User: The target is a BLUF domain-containing protein from Gammaproteobacteria, and the binder is a nanobody.

Target sequence: MSVGNVRVIYCSTVTSSLKKDNFIELVRASVINNKNLNITGILLFNGRYFFQVLEGDNGVVNKLLDKINGDDRHAEIDILSRRAIDSRLFPKWSMELIDANNDFFKETYGGEFNPYLFTDQQSLECATNAKAWRMRRLQEAS

Starting nanobody, the first template: QVQLQESGGGLVQAGGSLRLSCAASGNISRFEFSGWYRQAPGKEREFVAAILSETFILYADSVKGRFTISRDNAKNTVYLQMNSLKPEDTAVYYCASGLRFYWGQGTQVTVSS

A model of the two together, with the target as the first chain:
Amino acid sequence: MSVGNVRVIYCSTVTSSLKKDNFIELVRASVINNKNLNITGILLFNGRYFFQVLEGDNGVVNKLLDKINGDDRHAEIDILSRRAIDSRLFPKWSMELIDANNDFFKETYGGEFNPYLFTDQQSLECATNAKAWRMRRLQEAS
Amino acid sequence: QVQLQESGGGLVQAGGSLRLSCAASGNISRFEFSGWYRQAPGKEREFVAAILSETFILYADSVKGRFTISRDNAKNTVYLQMNSLKPEDTAVYYCASGLRFYWGQGTQVTVSS
Repeated sequence: MSVGNVRVIYCSTVTSSLKKDNFIELVRASVINNKNLNITGILLFNGRYFFQVLEGDNGVVNKLLDKINGDDRHAEIDILSRRAIDSRLFPKWSMELIDANNDFFKETYGGEFNPYLFTDQQSLECATNAKAWRMRRLQEAS
Repeated sequence: QVQLQESGGGLVQAGGSLRLSCAASGNISRFEFSGWYRQAPGKEREFVAAILSETFILYADSVKGRFTISRDNAKNTVYLQMNSLKPEDTAVYYCASGLRFYWGQGTQVTVSS
């Protein structure tokens, strides 16, 4: 049974199948698809690890996760958090791509940044930290 | 419905610099993704540089450190600053923009040894 909206957070590891060309295509297609499916969230990438937050209808998110699991450009997918939600953390962002190699993430997660070690709560904190950082960048750019 | 026009190409000696421009006929806010690609004779079009978000920029390994992509929203223009040019950079350079990637007509860059 569908339970309305969910938030799923997963991490994964890039494979040699990821090339800059097909990553660009992946990002463009994902933004279009997520907008059409009313899925919101972020994608963090530091060159090795993906960390993604997906918010949307439970059935729609499950179908998207099946597609994500089949993509050979990453592997070792680990679901860090899955929660029913009443409200979205990222209501205005279909998939905000964030370079996790910036100084903020290096200082916050340094050599110990390994999303596979996150608890459910730590993955939510990471998502919140990423939102706060991105919001500050928007304020500075205006 | 978006039209892109590249400019700034030409003939330059190895080690020289060029700045390519890509002017868009439309609101720049519709160009979330901006990129430069190039195609040498007899070869497939290849990726050069892209802005995927305001916080995420990619470069091909062959140009990293030498080329810089940037965007001026007030002018609806994307730039590619090309420094330390090499003969292997010789190609037609194409601008691409938008989620569906609208393409420009291309501008020739020729780097003589």

Residues are counted straight along each chain as shown. The structures are modelled, and every effect on binding discussed here comes from a computed interface score, not from an experiment. The first round changes Phe33 to Leu, in CDR1. What does Phe33 do, and how does the substitution fare?

Reply: In the template, Phe33 packs against the target's Val27 and Arg28, on a helix. With Leu there, the design ranks far worse, so Phe33 stays.

Leu33 finds other nonpolar neighbors, the target's Phe23, Ile24 and Leu97, but the whole pose shifts. The binder's Leu52 loses Phe23 and Ile24, and its Ser53 loses a hydrogen bond to the backbone of the target's Leu97. New contacts from Ser29 and Phe31 to the target's Arg134 and Arg137 don't make up for this in the score. A likely reason is that Leu, smaller and not aromatic, cannot fill Phe33's place without the binder moving.

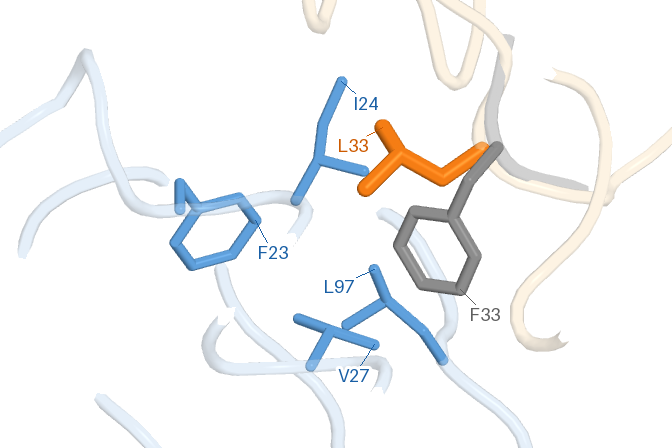
Phe33 to Leu, with the old side chain in gray, the new one in orange and the target's Phe23, Ile24, Val27 and Leu97 in blue; the old binder is laid onto the new pose. The close-ups each come from a single predicted structure, whose polar contacts are dashed; some don't hold up in repeat predictions, and the text doesn't count them.

User: Next comes Ser53 to Leu, in CDR2. That trades a small polar side chain for a larger greasy one. What is at stake?

Reply: The side chain of Ser53 makes that hydrogen bond to the backbone of the target's Leu97, and the substitution gives it up. Even so, the modelled interaction gets stronger, and Leu53 joins the template.

Leu53 packs on the target's Val27, Val31, Glu96 and Leu97, while its own backbone hydrogen-bonds to Arg134. Thr55 nearby loses its packing on the target's Trp133. The gain probably reflects a nonpolar side chain meeting a largely nonpolar patch.

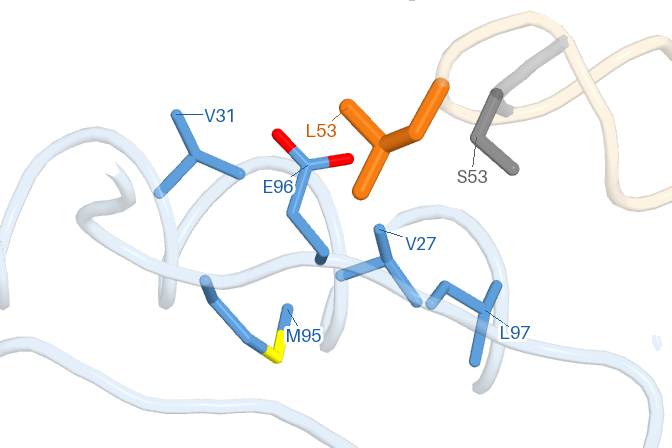
Ser53 to Leu, shown with the target's Val27, Val31, Met95, Glu96 and Leu97.

User: Now two substitutions arrive together: Thr55 to Asp in CDR2 and Phe101 to Leu in CDR3. What were the old residues touching?

Reply: Thr55 only grazes the target's Leu97, Trp133, Arg134 and Arg137. Phe101 packs on Arg28, also the target's. The pair scores above the template, and both substitutions are carried forward.

Asp55 now forms salt bridges with Arg134 and Arg137, while Leu101 still packs on Arg28. Opposite charges meeting at position 55 offer a plausible reason, but the two changes were never separated, so neither can be given the credit.

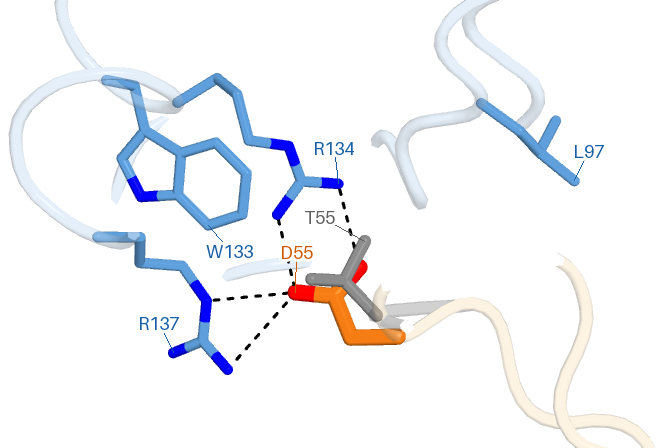
Thr55 to Asp, shown with the target's Leu97, Trp133, Arg134 and Arg137.

User: The next round returns to CDR1 with Phe31 to Tyr and Phe33 to Ile. Position 33 has already seen Leu; does Ile behave the same way?

Reply: Phe31 has no steady contact with the target, whereas Phe33 packs on Ile24 and Arg28 in the current template. This time the calculation sees about no difference, so the template is unchanged.

Ile33 keeps both of those contacts, and Tyr31 lightly brushes the target's Val31, Lys92, Trp93 and Glu96. The binder's Arg30 gains a salt bridge with Glu96 and packing on Leu138, but it also sits close to Arg134, a like charge, and Leu53 loses its contact with Met95. Gains and losses may simply offset each other.

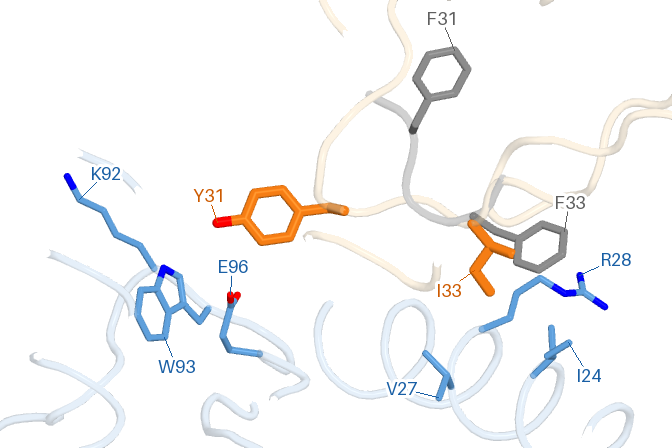
Phe31 to Tyr and Phe33 to Ile, shown with the target's Ile24, Val27, Arg28, Lys92, Trp93 and Glu96.

User: Then Tyr59 to Asp, at the end of CDR2. Tyr to Asp sounds drastic. What does Tyr59 contribute?

Reply: A hydrogen bond to the target's Lys20, made by the backbone of Tyr59 and not by its side chain. The score hardly moves, and Tyr59 remains in the template.

Asp59 makes the same backbone hydrogen bond. Around it, the binder's Lys64 comes near the like-charged Lys20, and Leu53 again lets go of Met95. The small effect makes sense if the backbone does most of the work here, since a backbone contact can survive a change of side chain.

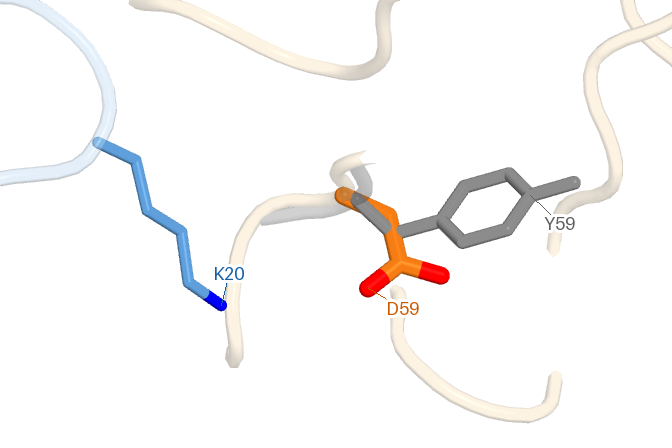
Tyr59 to Asp, shown with the target's Lys20.

User: What if Phe31 to Tyr is tried alone, leaving Phe33 in place?

Reply: Phe31 still has no steady partner on the target, so there is little to lose. The variant comes out level with the template, which is kept.

Tyr31 just grazes the target's Glu96, and Leu53 loses Met95 once more. The added hydroxyl seems to find nothing firm to hold.

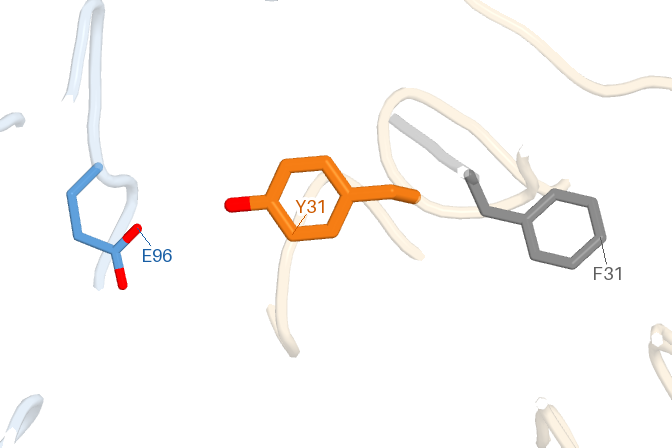
Phe31 to Tyr, shown with the target's Glu96.

User: The following round pairs Phe56 to Thr in CDR2 with Arg100 to Lys in CDR3. How much does each old residue touch?

Reply: Phe56 touches a great deal: the target's Phe23, Phe45, Leu97, Ile98 and Asp99. Arg100 packs on Ile32. Together the substitutions are predicted to impair binding severely, and the template stands.

The binder settles into a different pose. Thr56 hydrogen-bonds to Asp99 through both its backbone and its side chain, while Lys100 has no steady contact. Thr is too small to replace the broad nonpolar packing of Phe56, which may be the main cost, though the pairing leaves the share of Arg100 to Lys unknown.

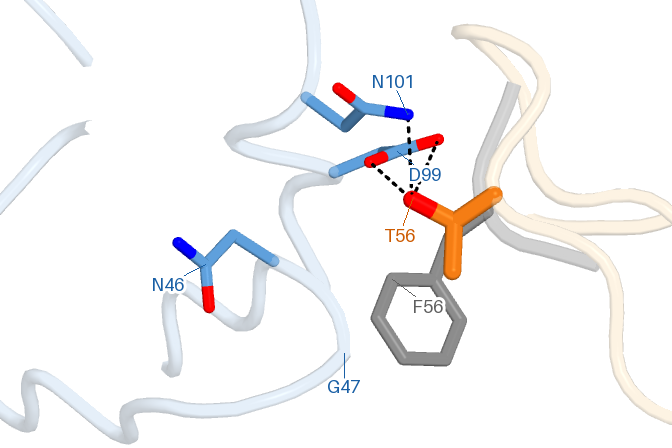
Phe56 to Thr, shown with the target's Asn46, Gly47, Asp99 and Asn101, the old binder laid onto the new pose.

User: Glu32 to Asp in CDR1 is a gentler idea: same charge, shorter side chain. Does the interface notice?

Reply: Glu32 comes only lightly into contact with the target's Lys35. By the calculation, the substitution is neutral, and Glu32 stays for now.

Asp32 has no steady contact at all. Its shorter reach probably explains the lost touch, and so slight a contact may have been worth little.

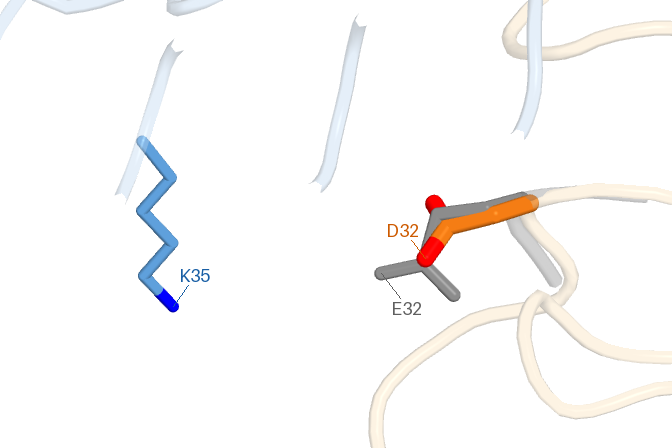
Glu32 to Asp, shown with the target's Lys35.

User: Back to position 56, now with Met. It is nonpolar and fairly long, so could it stand in for Phe?

Reply: It has the same five target residues to cover: Phe23, Phe45, Leu97, Ile98 and Asp99. The substitution is strongly disfavored by the calculation, and Phe56 is retained.

Met56 still packs on all of them except Ile98. Elsewhere, Leu52 loses Val27, and Leu53 loses Val31 and Met95. These contacts alone don't fully account for so large a drop, but the loss of the aromatic ring is a reasonable suspect, since Met is flexible and has no flat face.

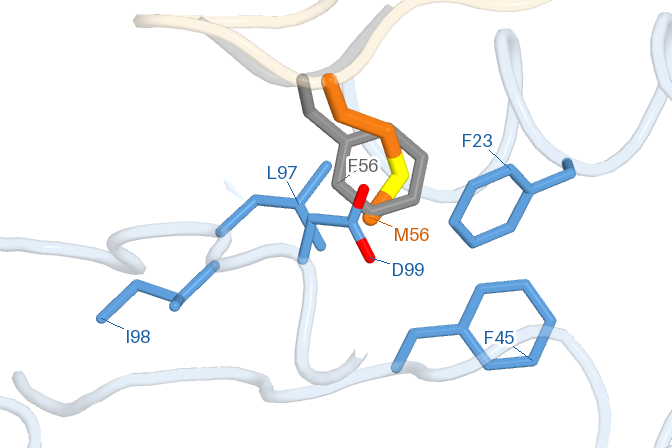
Phe56 to Met, shown with the target's Phe23, Phe45, Leu97, Ile98 and Asp99.

User: Another pair within CDR2: Ala50 to Arg and Asp55 to Met. What do the template's residues do there?

Reply: Ala50 makes slight contact with the target's Ile24, and Asp55 holds the salt bridges with Arg134 and Arg137. The double variant ranks far below the template, so neither substitution is kept.

The model gives no trustworthy placement for this variant, so new contacts can't be read from it. Met cannot pair its charge with the two arginines because it has none, which may contribute. Ala50 to Arg changed at the same time, so the blame cannot be divided.

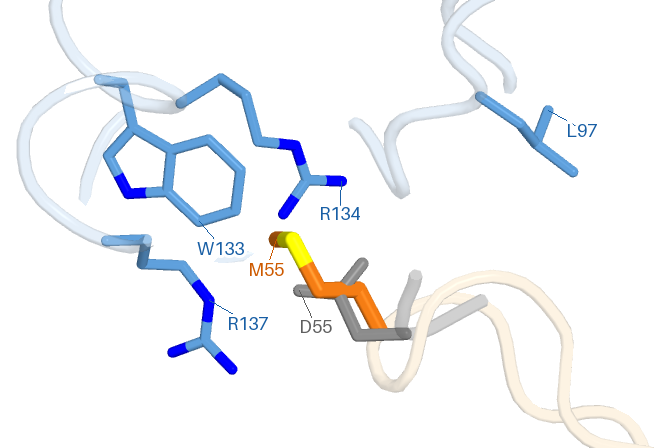
Asp55 to Met, shown with the target's Leu97, Trp133, Arg134 and Arg137, the variant laid onto the earlier design's pose.

User: Now Glu32 to Asp comes back, joined by Phe33 to Ile. Both have appeared before, though Phe33 to Ile only alongside Phe31 to Tyr. Where do they start from?

Reply: From the same places: Glu32 skimming the target's Lys35, and Phe33 packed on Ile24 and Arg28. Here the pair is predicted to improve binding, and Asp32 and Ile33 both enter the template.

Ile33 packs on Ile24, Val27 and Arg28, while Asp32 has no steady contact. Arg30 again gains its salt bridge with Glu96 and its packing on Leu138, close to Arg134, and Leu53 loses Met95. Much the same set of Arg30 contacts brought no gain when Phe31 to Tyr was present, so the contacts don't cleanly explain the improvement. Glu32 to Asp alone was neutral and Phe33 to Ile was never tried alone, so the credit belongs to the pair.

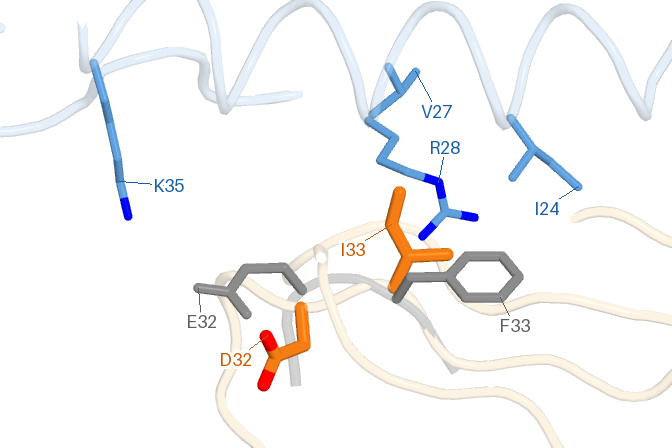
Glu32 to Asp and Phe33 to Ile, shown with the target's Ile24, Val27, Arg28 and Lys35.

User: With Ile at 33, the next round tries Ile33 to Leu together with Glu54 to Leu in CDR2. What is each residue doing in the new template?

Reply: Ile33 packs on the target's Ile24, Val27 and Arg28, and Glu54 packs on Arg134 and Leu138. The modelled interaction gets much weaker with both changed, and the template holds.

Leu33 keeps only Arg28. Leu54 still packs on Arg134 and Leu138, but Arg30 loses its salt bridge with Glu96 and its packing on Leu138. The binder's Arg100 does gain a salt bridge with the target's Glu25. Removing a negative charge beside Arg134 might matter, yet the round doesn't show which substitution does the damage.

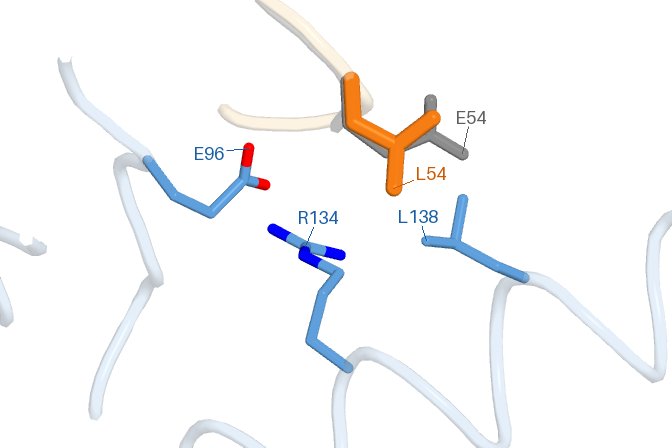
Glu54 to Leu, shown with the target's Glu96, Arg134 and Leu138.

User: Leu52 to Gln, also in CDR2, keeps a similar size but adds polarity. What surrounds Leu52?

Reply: Mostly nonpolar surface: the target's Phe23, Ile24, Val27 and Leu97. Gln falls far below the template in the ranking, and Leu52 stays.

No reliable pose emerges, so any new contacts are unknown. A polar amide placed against such a greasy patch is the likely problem.

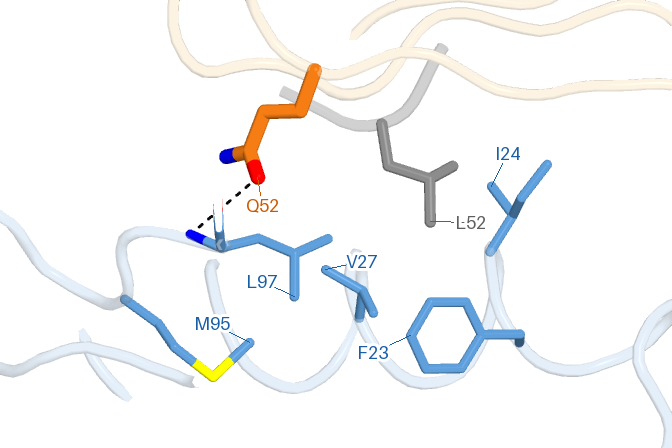
Leu52 to Gln, shown with the target's Phe23, Ile24, Val27, Met95 and Leu97.

User: Leu58 to Phe goes the other way, staying nonpolar but growing larger. Is there room for it?

Reply: Leu58 packs on the target's Ile24. The calculation comes down heavily against Phe, and the template is untouched.

Once more the model cannot settle the binder with any confidence. The bulkier ring may not fit beside Ile24, though without a dependable pose that remains a guess.

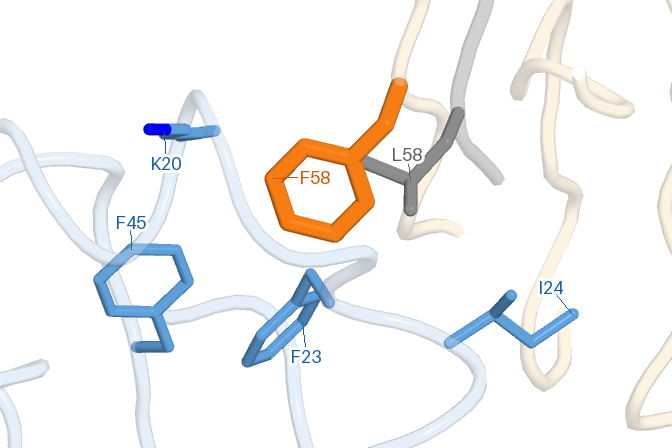
Leu58 to Phe, shown with the target's Lys20, Phe23, Ile24 and Phe45.

User: And Leu52 to Asn with Leu101 to Ala, one in CDR2 and the other in CDR3?

Reply: Leu52 has the nonpolar surroundings just described, and Leu101 packs on the target's Arg28. The pair is predicted to impair binding greatly, so both leucines remain.

There is again no dependable pose to read. Asn is polar, and Gln at 52 also scored very poorly, so position 52 is a natural suspect. The effect of trimming Leu101 to Ala is not isolated.

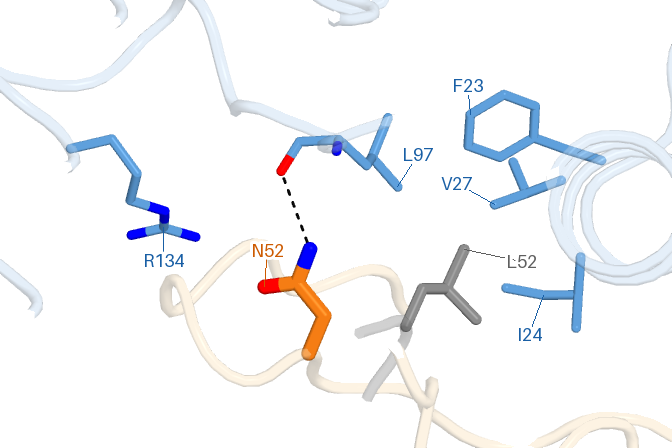
Leu52 to Asn, shown with the target's Phe23, Ile24, Val27, Leu97 and Arg134.

User: Which design ends up as the overall best, and how does it compare with the start?

Reply: It is the template carrying Asp32, Ile33, Leu53, Asp55 and Leu101. It ranks far better than the starting nanobody, and its modelled interface is a confident one.

Best design: QVQLQESGGGLVQAGGSLRLSCAASGNISRFDISGWYRQAPGKEREFVAAILLEDFILYADSVKGRFTISRDNAKNTVYLQMNSLKPEDTAVYYCASGLRLYWGQGTQVTVSS

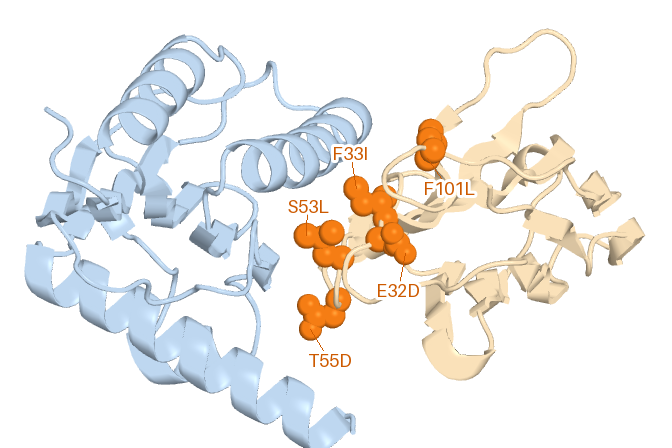
The whole final complex, with the target in pale blue, the binder in pale orange and the side chains that differ from the start as orange spheres.

User: So what does this target want from a binder?

Reply: The predictions favor a nonpolar core from CDR2, flanked by well-placed charge. Phe56 looks best left aromatic: Met scored far worse alone, as did Thr alongside another change. Leu52 should stay nonpolar against Phe23, Ile24, Val27 and Leu97, since Gln failed alone and Asn failed in a pair. Leu58, beside Ile24, does not tolerate Phe. At 53, Leu is preferred to Ser.

Near the target's Arg134 and Arg137, a negative charge looks useful. Asp55 arrived in an improving pair and its replacement by Met came in a failing one, so the support is consistent but indirect. Glu54 is probably worth keeping for a similar reason, with the same caution.

At 33, shape seems to matter: Phe works, Ile works in the best design, and Leu ranked far worse both alone and in a pair. At 101, Leu is accepted in the best design, while Ala is doubtful.

Positions 31 and 32 look permissive, as Phe31 to Tyr and Glu32 to Asp were each neutral alone. So does 59, where a backbone hydrogen bond to Lys20 survived the change to Asp. The main things to avoid are polar side chains in the CDR2 core, extra bulk at 58 and the loss of the ring at 56.